# Fitting an antibody Fv to a charged helical face of a NIPSNAP domain

The site on this bacterial NIPSNAP domain-containing protein posed a problem of mixed chemistry. Its helices set acidic and basic side chains side by side, among tryptophans and aliphatic residues. A binder had to cover the nonpolar surface while supplying partners for the charges it buried.

Target: MLHLMYLLKPTQKAHLDMTAFWHWVEKRDEWFYRTLEMTGERRWYVRTIGDNVHCLEHYVTFADEAAWGQYRSAVSKLCKDPEWEKIRTEQSLWWEILDSSLLNDAPFIVNLRK

Starting Fv: VH: QVQLQESGAEVMKPGASVKISCKATGYTFTGYWMEWVKQRPGHGLEWIGEINPRSGSTYYNEKFKGKATFTADTSSNTAYMQLSSLTSEDSAVYYCARDSFVMDYWGQGTTLTVSS VL: DIELTQSPATLSVTPGDSVSLSCRASQSVLTNLHWYQQKSHESPRLLIKYASTLESGIPSRFSGSGSGTDFTLSINSVETEDFGMYFCQQNDLLPYTFGGGTKLEIK

Co-folded model of the target and the binder:
């Protein structure tokens, strides 16, 4: 199983009204993934201690590398739609993407937990 | 084809409660927020609030907190708005509207008349 | 709350005229400003989304412009089916708000 992670830093606009920010995040989550059927479970976390306190961590899973490839292709096609792309790029008003990572399950952890 | 079918007109007495329904067809009900809007004659449009049918999350305009309550039934693809402690100020047309960053489809409206 | 002020309140025109309707926000809503048409005894209909994007199925004689606080809906060569109420609406900040409307009527 693959895990895509985003590390997201809320902007000054977001900090001025965190209720509006979380409302926007919730709306965007439904909108972004609505047609992306190759995605699995989605999770949202806020960092509370350590580096990047108050940044968000967002995780989405994929069953395998084929699902990941389908996701990349689907998003690439959506970006060619001017309306979708306008809404997608609005994200820069609310957060900055600090990092992204693609993770595999550790081989021994996957086998032991089944 | 996307459709939002609201329940029929209501005539109610002051102090009563009413529940207005909005049945969604032609799209994935849980993929879109549902908005509720009030229109009084000569007063234009007022946003009451919204519900996310998937999560159950709700947001209310402060003017309607305690007045309006939203629910959604994903088994029947129906959103509900309950209005409590009705007064003549609640006489209006009430719309539901589907939302994903814009209210693109609207119900036909439910006329509520509150009279003694 | 973000107040939307529409002007004029009423526009009386002859079919074939070109018109502009104004919506002013009390603070910036960026491009999160949408336009609706409501004909007599009908529900609102989305015309323009995100200030300037024409909704599918809406005639090209409608157009929108603006960003921030000042927005314009333009109708090039008004047709008889265009008479009715026009509302602007913002969804940049809660609570969502509507303008008071502009009535487009036949002269």
């Amino acid at each position: 199983m693959l895990h895509l992670m985003y590390l997201l830093k809320p902007t000054q606009k977001a900090h001025l009204d965190m209720t509006a920010f979380w409302h926007w995040v919730e709306k965007r989550d439904e909108w972004f993934y609505r047609t992306l059927e190759m995605t699995g479970e989605r999770r949202w976390y806020v960092r509370t201690i350590g580096d990047n306190v108050h940044c968000l961590e967002h995780y989405v899973t994929f069953a395998d590398e084929a699902a990941w490839g389908q996701y990349r292709s689907a998003v690439s096609k959506l970006c060619k739609d001017p309306e979708w792309e306008k809404i997608r790029t609005e994200q820069s008003l609310w957060w900055e993407i600090l990092d992204s990572s693609l993770l595999n399950d550790a081989p021994f952890i996957v086998n032991l937990r089944k | 084809q996307v459709q939002l079918q609201e329940s029929g007109a209501e005539v109610m007495k002051p102090g009563a409660s009413v529940k207005i329904s909005c049945k969604a067809t032609g799209y994935t009900f849980t993929g879109y927020w549902m908005e509720w809007v009030k229109q009084r004659p000569g007063h234009g449009l007022e946003w009451i609030g919204e519900i996310n049918p998937r999560s159950g999350s709700t947001y209310y305009n402060e003017k309607f907190k305690g007045k309006a309550t939203f629910t959604a039934d994903t088994s029947s693809n129906t959103a509900y708005m309950q209005l409590s402690s009705l007064t003549s100020e609640d006489s209006a047309v009430y719309y539901c509207a589907r939302d994903s960053f814009v209210m693109d489809y609207w119900g036909q409206g439910t006329t509520l008349t509150v009279s003694s | 709350d973000i107040e939307l002020t529409q002007s004029p309140a009423t526009l009386s025109v002859t079919p074939g005229d070109s018109v502009s309707l104004s919506c002013r926000a009390s603070q910036s809503v960026l491009t999160n400003l949408h336009w609706y048409q409501q004909k007599s005894h009908e529900s609102p209909r989305l015309l323009i989304k995100y200030a300037s994007t024409l909704e599918s199925g809406i005639p090209s004689r409608f157009s929108g412009s603006g960003s921030g606080t000042d927005f314009t809906l333009s109708i090039n060569s008004v047709e008889t089916e265009d008479f009715g109420m026009y509302f602007c609406q913002q969804n940049d900040l809660l609570p969502y708000t509507f303008g008071g409307g502009t009535k487009l009527e036949i002269k």

All structures and outcomes here came from computational prediction, and none was measured. Binder residues carry H: for the heavy chain or L: for the light, numbered sequentially along each chain; target residues have no prefix.

## Design 1: H:G31->H

H:G31, in CDR-H1, only grazed E30 and R34. Binding-wise, the histidine variant was predicted to be improved, and it became the working design.

The new ring rested against R34, probably adding contact that glycine could not offer. Elsewhere, a salt bridge from L:D92 to K13 disappeared.

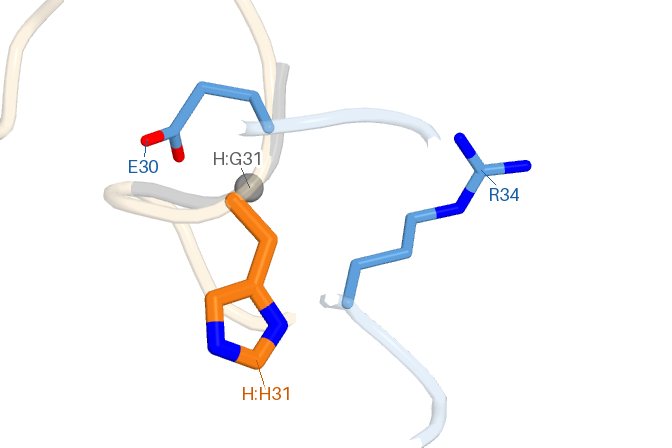
H:G31->H beside E30 and R34, with the old side chain gray, the new one orange and target residues blue. Only one of the repeated predictions is pictured each time, with dashes for its possible hydrogen bonds; a bond that most other predictions lack is treated as absent in the text.

## Design 2: H:W33->G + H:S57->T + H:Y59->R

H:W33 lay against E26 and K27. In CDR-H2, H:S57 and H:Y59 hydrogen-bonded to E26, and the tyrosine also covered H23. When it came to this combination, predicted binding got far worse.

No reliable placement emerged. Removing two aromatic rings plausibly stripped too much support from this helix.

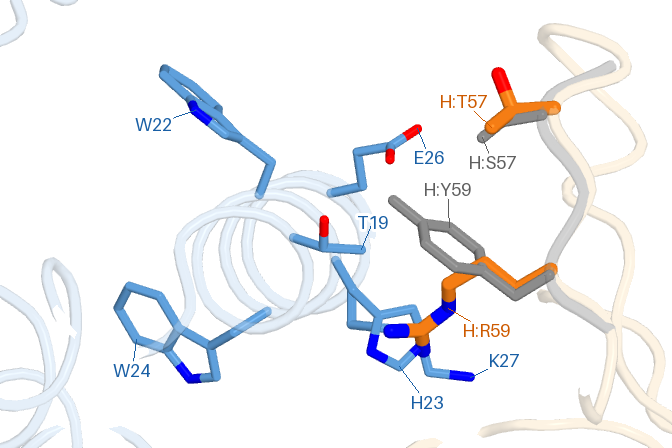
H:Y59->R and H:S57->T, overlaid on the earlier pose, near W22, H23, E26 and K27.

## Design 3: H:Y59->K + L:L30->V + L:T31->S + L:Y96->L

Both tyrosines touched H23, and H:Y59 also bonded to E26. In CDR-L1, L:L30 brushed L93 and L:T31 hydrogen-bonded to K86. This binder was expected to bind far less avidly than the working design.

Its pose was uncertain. Losing both rings around H23 was a possible cause, although no mutation was isolated.

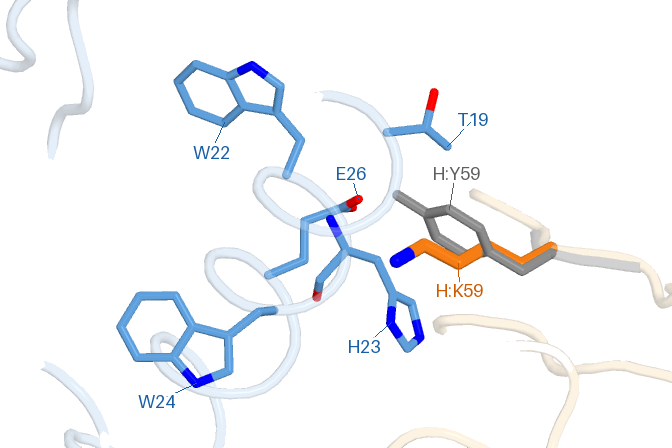
H:Y59->K, superimposed on the earlier pose, near W22, H23 and E26.

## Design 4: H:W33->F + H:D99->S + L:T53->Q + L:L93->G

H:W33 contacted E26 and K27, and H:D99 in CDR-H3 formed a salt bridge with K27. L:T53 skimmed E83, while L:L93 had no stable contact. The variant was predicted to bind more avidly and became the working design.

H:F33 touched E26, K27 and E30, H:S99 hydrogen-bonded to K27, and L:Q53 leaned on E83; L:G93 stayed clear. H:N52 gained hydrogen bonds to E26 and E30, perhaps because the smaller ring let it approach. K27 still had H:E35 and H:E50 as partners, which may have made the aspartate dispensable.

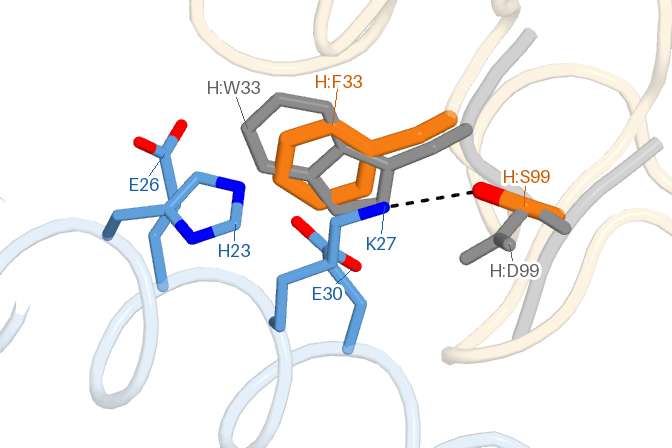
H:W33->F and H:D99->S with H23, E26, K27 and E30.

## Design 5: H:H31->G + H:F33->W + L:Q53->T

These reversions removed the histidine at R34, the phenylalanine over E26, K27 and E30, and the glutamine at E83. The prediction flagged the set as probably looser than the working design.

H:G31 bonded to R34 through its backbone and H:W33 bonded to E30, but L:T53 scarcely reached E83. H:N52 and H:R54 no longer nestled against E30, and H:Y59 lost its bond to E26. At least one of the three replaced residues had apparently been helping.

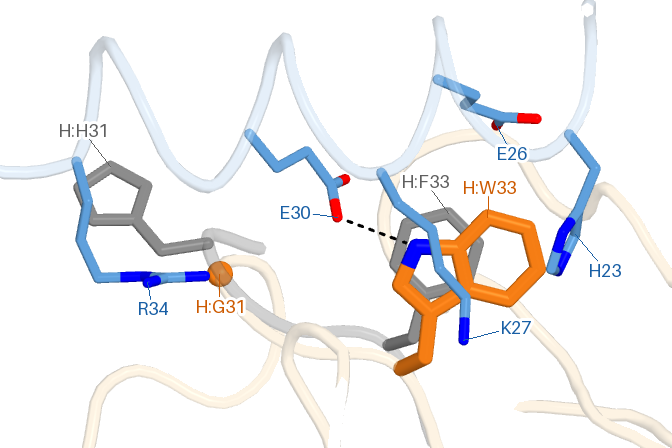
H:F33->W and H:H31->G with E26, K27, E30 and R34.

## Design 6: H:H31->F + H:F33->W + H:S100->T

H:H31 met R34, H:F33 spanned E26, K27 and E30, and H:S100 hydrogen-bonded to R34 and, through its backbone, to K27. Binding-wise, the variant was predicted to be severely impaired.

H:F31 still met R34, and H:T100 kept both bonds while adding W31. With tryptophan back, H:N52 again lost close contact, suggesting crowding, and L:Q53 left E83. These changes did not fully explain so large a drop.

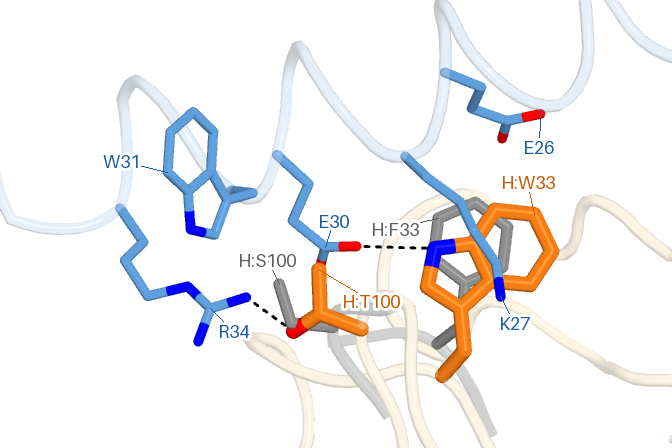
H:F33->W and H:S100->T with K27, E30, W31 and R34.

## Design 7: H:F33->Y + H:R54->K + L:L94->Y

H:F33 covered E26, K27 and E30, H:R54 bridged to D29 and E30, and L:L94 touched H23. With these mutations, modelled binding got much worse.

H:Y33 shifted toward H23, bonding to E26 and the K27 backbone, and L:Y94 kept the H23 contact. H:K54 paired only with E30, while H:N52 lost E30 and H:Y32 its bond to R34. A weaker hold on the acidic patch may have outweighed new bonds from L:N32 to K86 and E90.

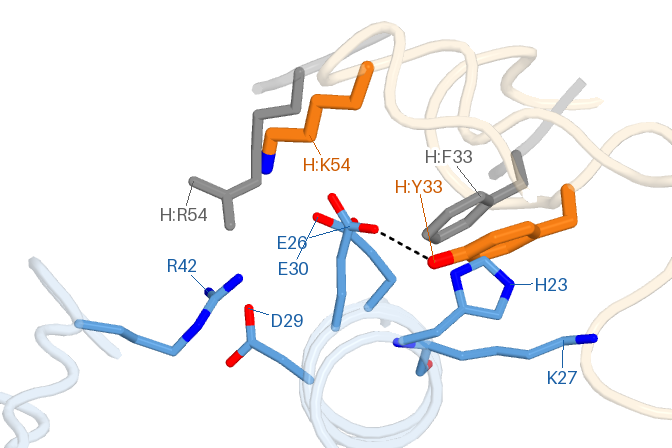
H:F33->Y and H:R54->K with H23, E26, K27, D29 and E30.

## Design 8: H:R54->N + H:F101->W + L:Y96->Q

H:R54 paired with D29 and E30, and L:Y96 touched H23. H:F101, in CDR-H3, sat in a pocket lined by W24, K27, R28, W31 and I87. This binder was expected to bind less avidly than the working design.

H:W101 reached the same pocket residues, but H:N54 traded the salt bridges for a hydrogen bond to E30, and L:Q96 lost H23. Those losses seemed likelier causes than the larger ring.

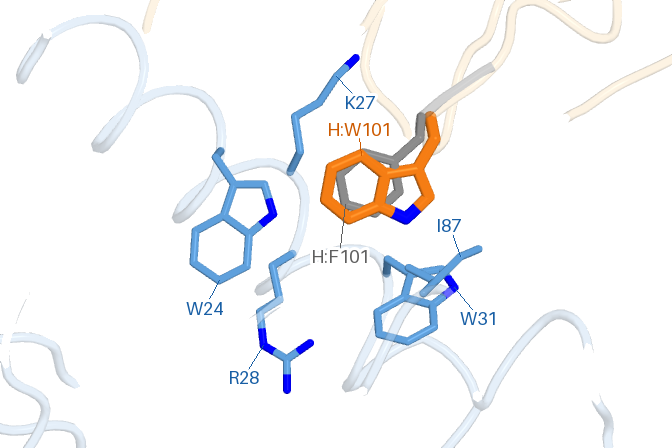
H:F101->W among W24, K27, R28, W31 and I87.

## Design 9: H:Y32->F + H:S100->V + L:T31->D

H:Y32 and H:S100 hydrogen-bonded to R34, and L:T31 to K86. The variant was predicted to bind about as well as the working design and was not kept.

Both bonds to R34 went, although H:F32 stayed against it and H:V100 leaned on K27 and W31. L:D31 formed a salt bridge with K86 but lay near the like-charged E90. Gains and losses may have cancelled.

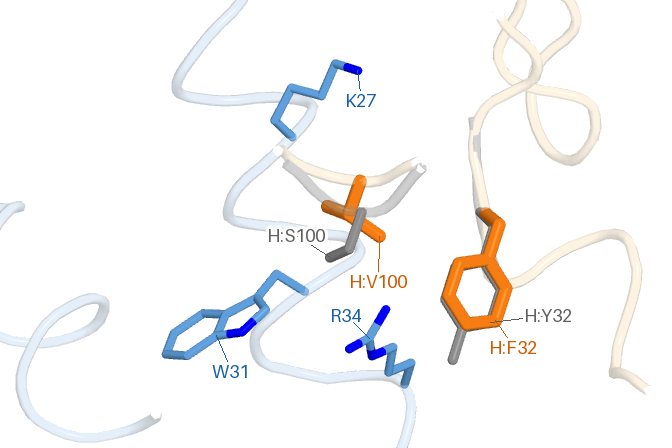
H:S100->V and H:Y32->F with K27, W31 and R34.

## Design 10: H:Y32->W + H:S100->L + L:Y96->I

H:Y32 and H:S100 were R34's hydrogen-bond partners, and L:Y96 lay against H23. The model flagged this trio as probably looser than the working design.

H:W32 touched R34 and H:L100 spread over E30, W31 and R34, but neither bonded to the arginine. L:I96 missed H23, H:S99 lost its bond to K27, and contact with E83 thinned. Extra nonpolar bulk apparently did not repay these losses.

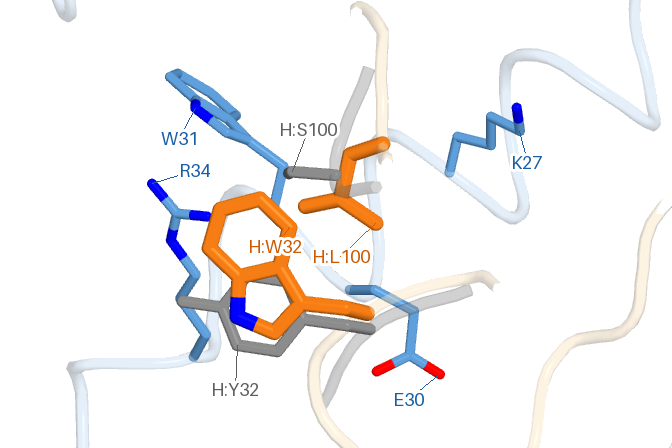
H:S100->L and H:Y32->W with K27, E30, W31 and R34.

## Design 11: H:T30->I + H:R54->L + H:F101->Y + L:Y50->R

H:T30 grazed E30, H:R54 paired with D29 and E30, H:F101 filled the pocket, and L:Y50 covered K86 and I87. Binding-wise, the variant was computed to be heavily impaired.

The complex could not be modelled reliably. Lost salt bridges, a buried hydroxyl or an arginine facing K86 could each have contributed.

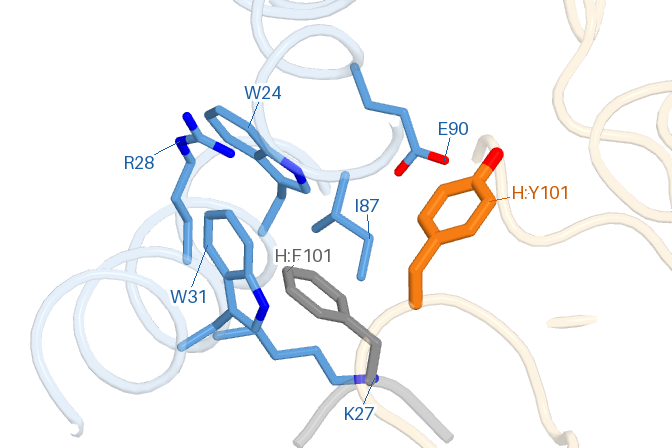
H:F101->Y, overlaid on the earlier pose, among W24, K27, R28, W31 and I87.

## Design 12: H:F33->V + H:R54->K + H:S100->A + H:F101->V

The old residues held the central helix: H:F33 at E26, K27 and E30, H:R54 at D29 and E30, H:S100 at K27 and R34, and H:F101 in the pocket. When all four changed, predicted binding fell sharply.

No dependable pose resulted. Every replacement was smaller, so the interface may have been left underfilled.

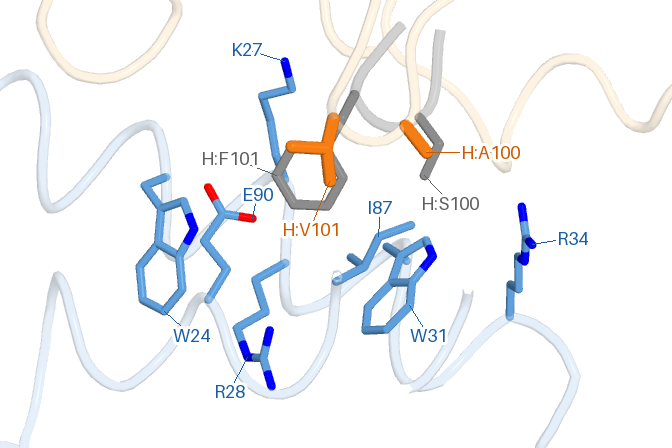
H:F101->V and H:S100->A, superimposed on the earlier pose, near W24, K27, W31, R34 and I87.

## Design 13: H:S55->A

H:S55, in CDR-H2, hydrogen-bonded to E26. The alanine binder was expected to bind about as avidly as the working design, which stayed in place.

H:A55 hardly reached E26. The bond was probably expendable because H:N52, H:S57 and H:Y59 also served that carboxylate.

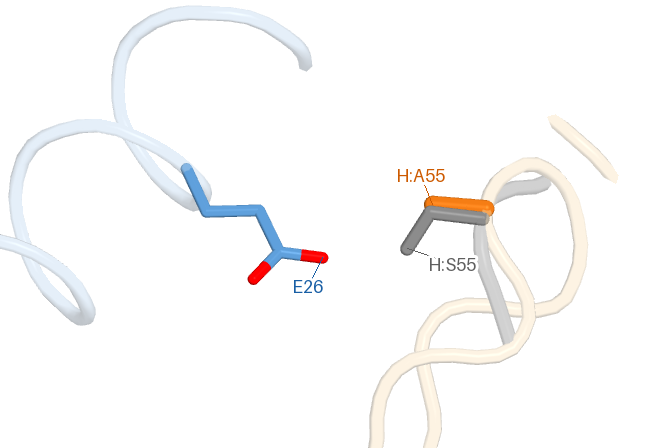
H:S55->A beside E26.

## Design 14: H:T30->N + H:N52->R + H:F101->L

H:T30 skimmed E30, H:N52 bonded to E26 and E30, and H:F101 occupied the pocket. The variant was predicted to bind about as well as the working design and was set aside.

H:N30 remained peripheral. H:R52 formed salt bridges with E26, D29 and E30, but approached R42, and H:R54 lost D29. H:L101 kept K27, W31 and I87 without reaching W24 or R28. Better charge pairing may have offset poorer filling.

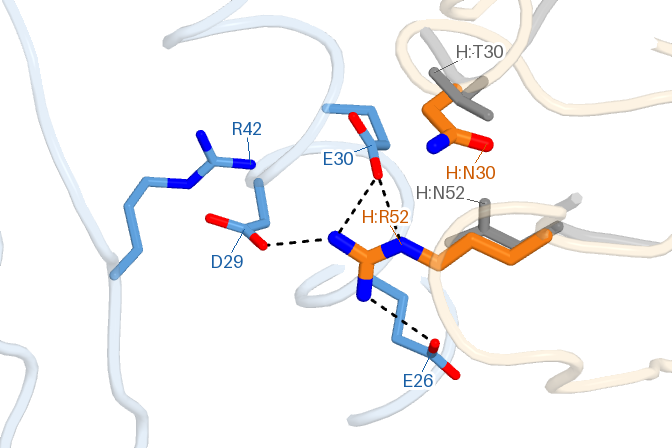
H:N52->R and H:T30->N with E26, D29, E30 and R42.

## Design 15: H:M103->I

H:M103, in CDR-H3, made no lasting target contact. The prediction flagged this mutation as probably indistinguishable from the working design, and it was not kept.

Isoleucine also stayed off the target, consistent with a conservative swap outside the interface.

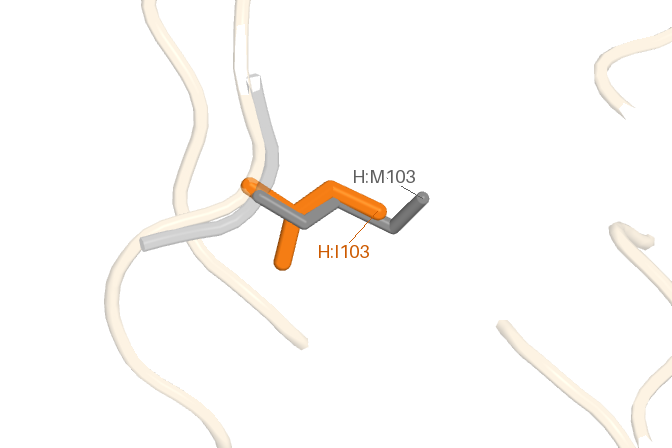
H:M103->I, with no target residue near enough to draw.

## Design 16: H:M103->I + L:T31->D + L:N91->S

L:T31 hydrogen-bonded to K86; the other two residues had no persistent contact. Binding-wise, the variant was predicted to be improved, and it became the working design.

L:D31 bridged to K86 despite nearby E90, while H:I103 and L:S91 remained off the target. The salt bridge was the visible gain, but it had also appeared in the neutral design 9, and indirect effects on the loops could not be excluded.

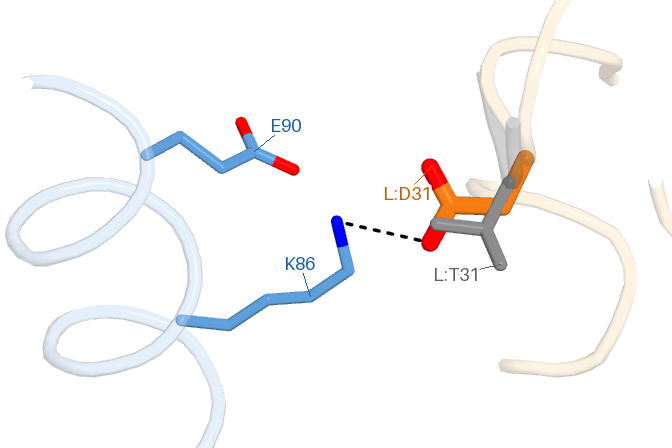
L:T31->D with K86 and E90.

## Design 17: H:Y59->L + H:F101->P + L:D31->R + L:L94->Q

H:Y59 engaged H23 and E26, H:F101 filled the pocket, L:D31 paired with K86, and L:L94 touched H23. With this set, predicted binding got far worse.

No trustworthy pose was found. Proline may have emptied the pocket and distorted the loop, while arginine could have repelled K86.

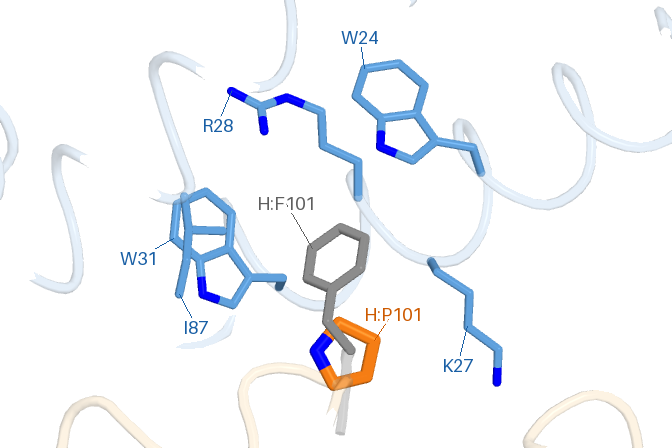
H:F101->P, overlaid on the earlier pose, among W24, K27, R28, W31 and I87.

## What the predictions favored

Design 16 was the best overall, with a confidently modelled interface and far better predicted binding than the start. It carried H:G31->H + H:W33->F + H:D99->S + H:M103->I + L:T31->D + L:T53->Q + L:N91->S + L:L93->G.

Final Fv: VH: QVQLQESGAEVMKPGASVKISCKATGYTFTHYFMEWVKQRPGHGLEWIGEINPRSGSTYYNEKFKGKATFTADTSSNTAYMQLSSLTSEDSAVYYCARSSFVIDYWGQGTTLTVSS VL: DIELTQSPATLSVTPGDSVSLSCRASQSVLDNLHWYQQKSHESPRLLIKYASQLESGIPSRFSGSGSGTDFTLSINSVETEDFGMYFCQQSDGLPYTFGGGTKLEIK

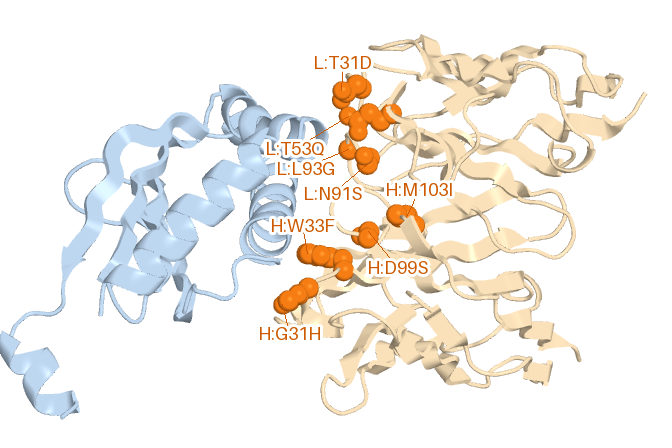
The final complex, target pale blue and binder pale orange, with side chains that differ from the start as orange spheres.

Most mutations came in groups, so these preferences were largely inferences. The predictions favored a sizeable nonpolar residue in the pocket between W24, W31 and I87, where H:F101 served and leucine was tolerated in one combination. K27 suited the acids H:E35 and H:E50, supported by H:S99. The acidic E26, D29 and E30 suited hydrogen-bond donors and positive charge, notably H:N52 and H:R54, alongside the compact ring of H:F33.

Around this core, the favored arrangement put H:Y59 and L:Y96 against H23, and H:H31, H:Y32 and the small polar H:S100 at R34. On the other helix, L:Y50 covered K86 and I87, L:D31 paired with K86, and L:K49 and L:Q53 met E83.

The changes to avoid were those that recurred in designs predicted to bind worse: replacing H:R54 or either tyrosine at H23, moving H:F33 to a larger or much smaller residue, and putting valine, proline or tyrosine in the pocket.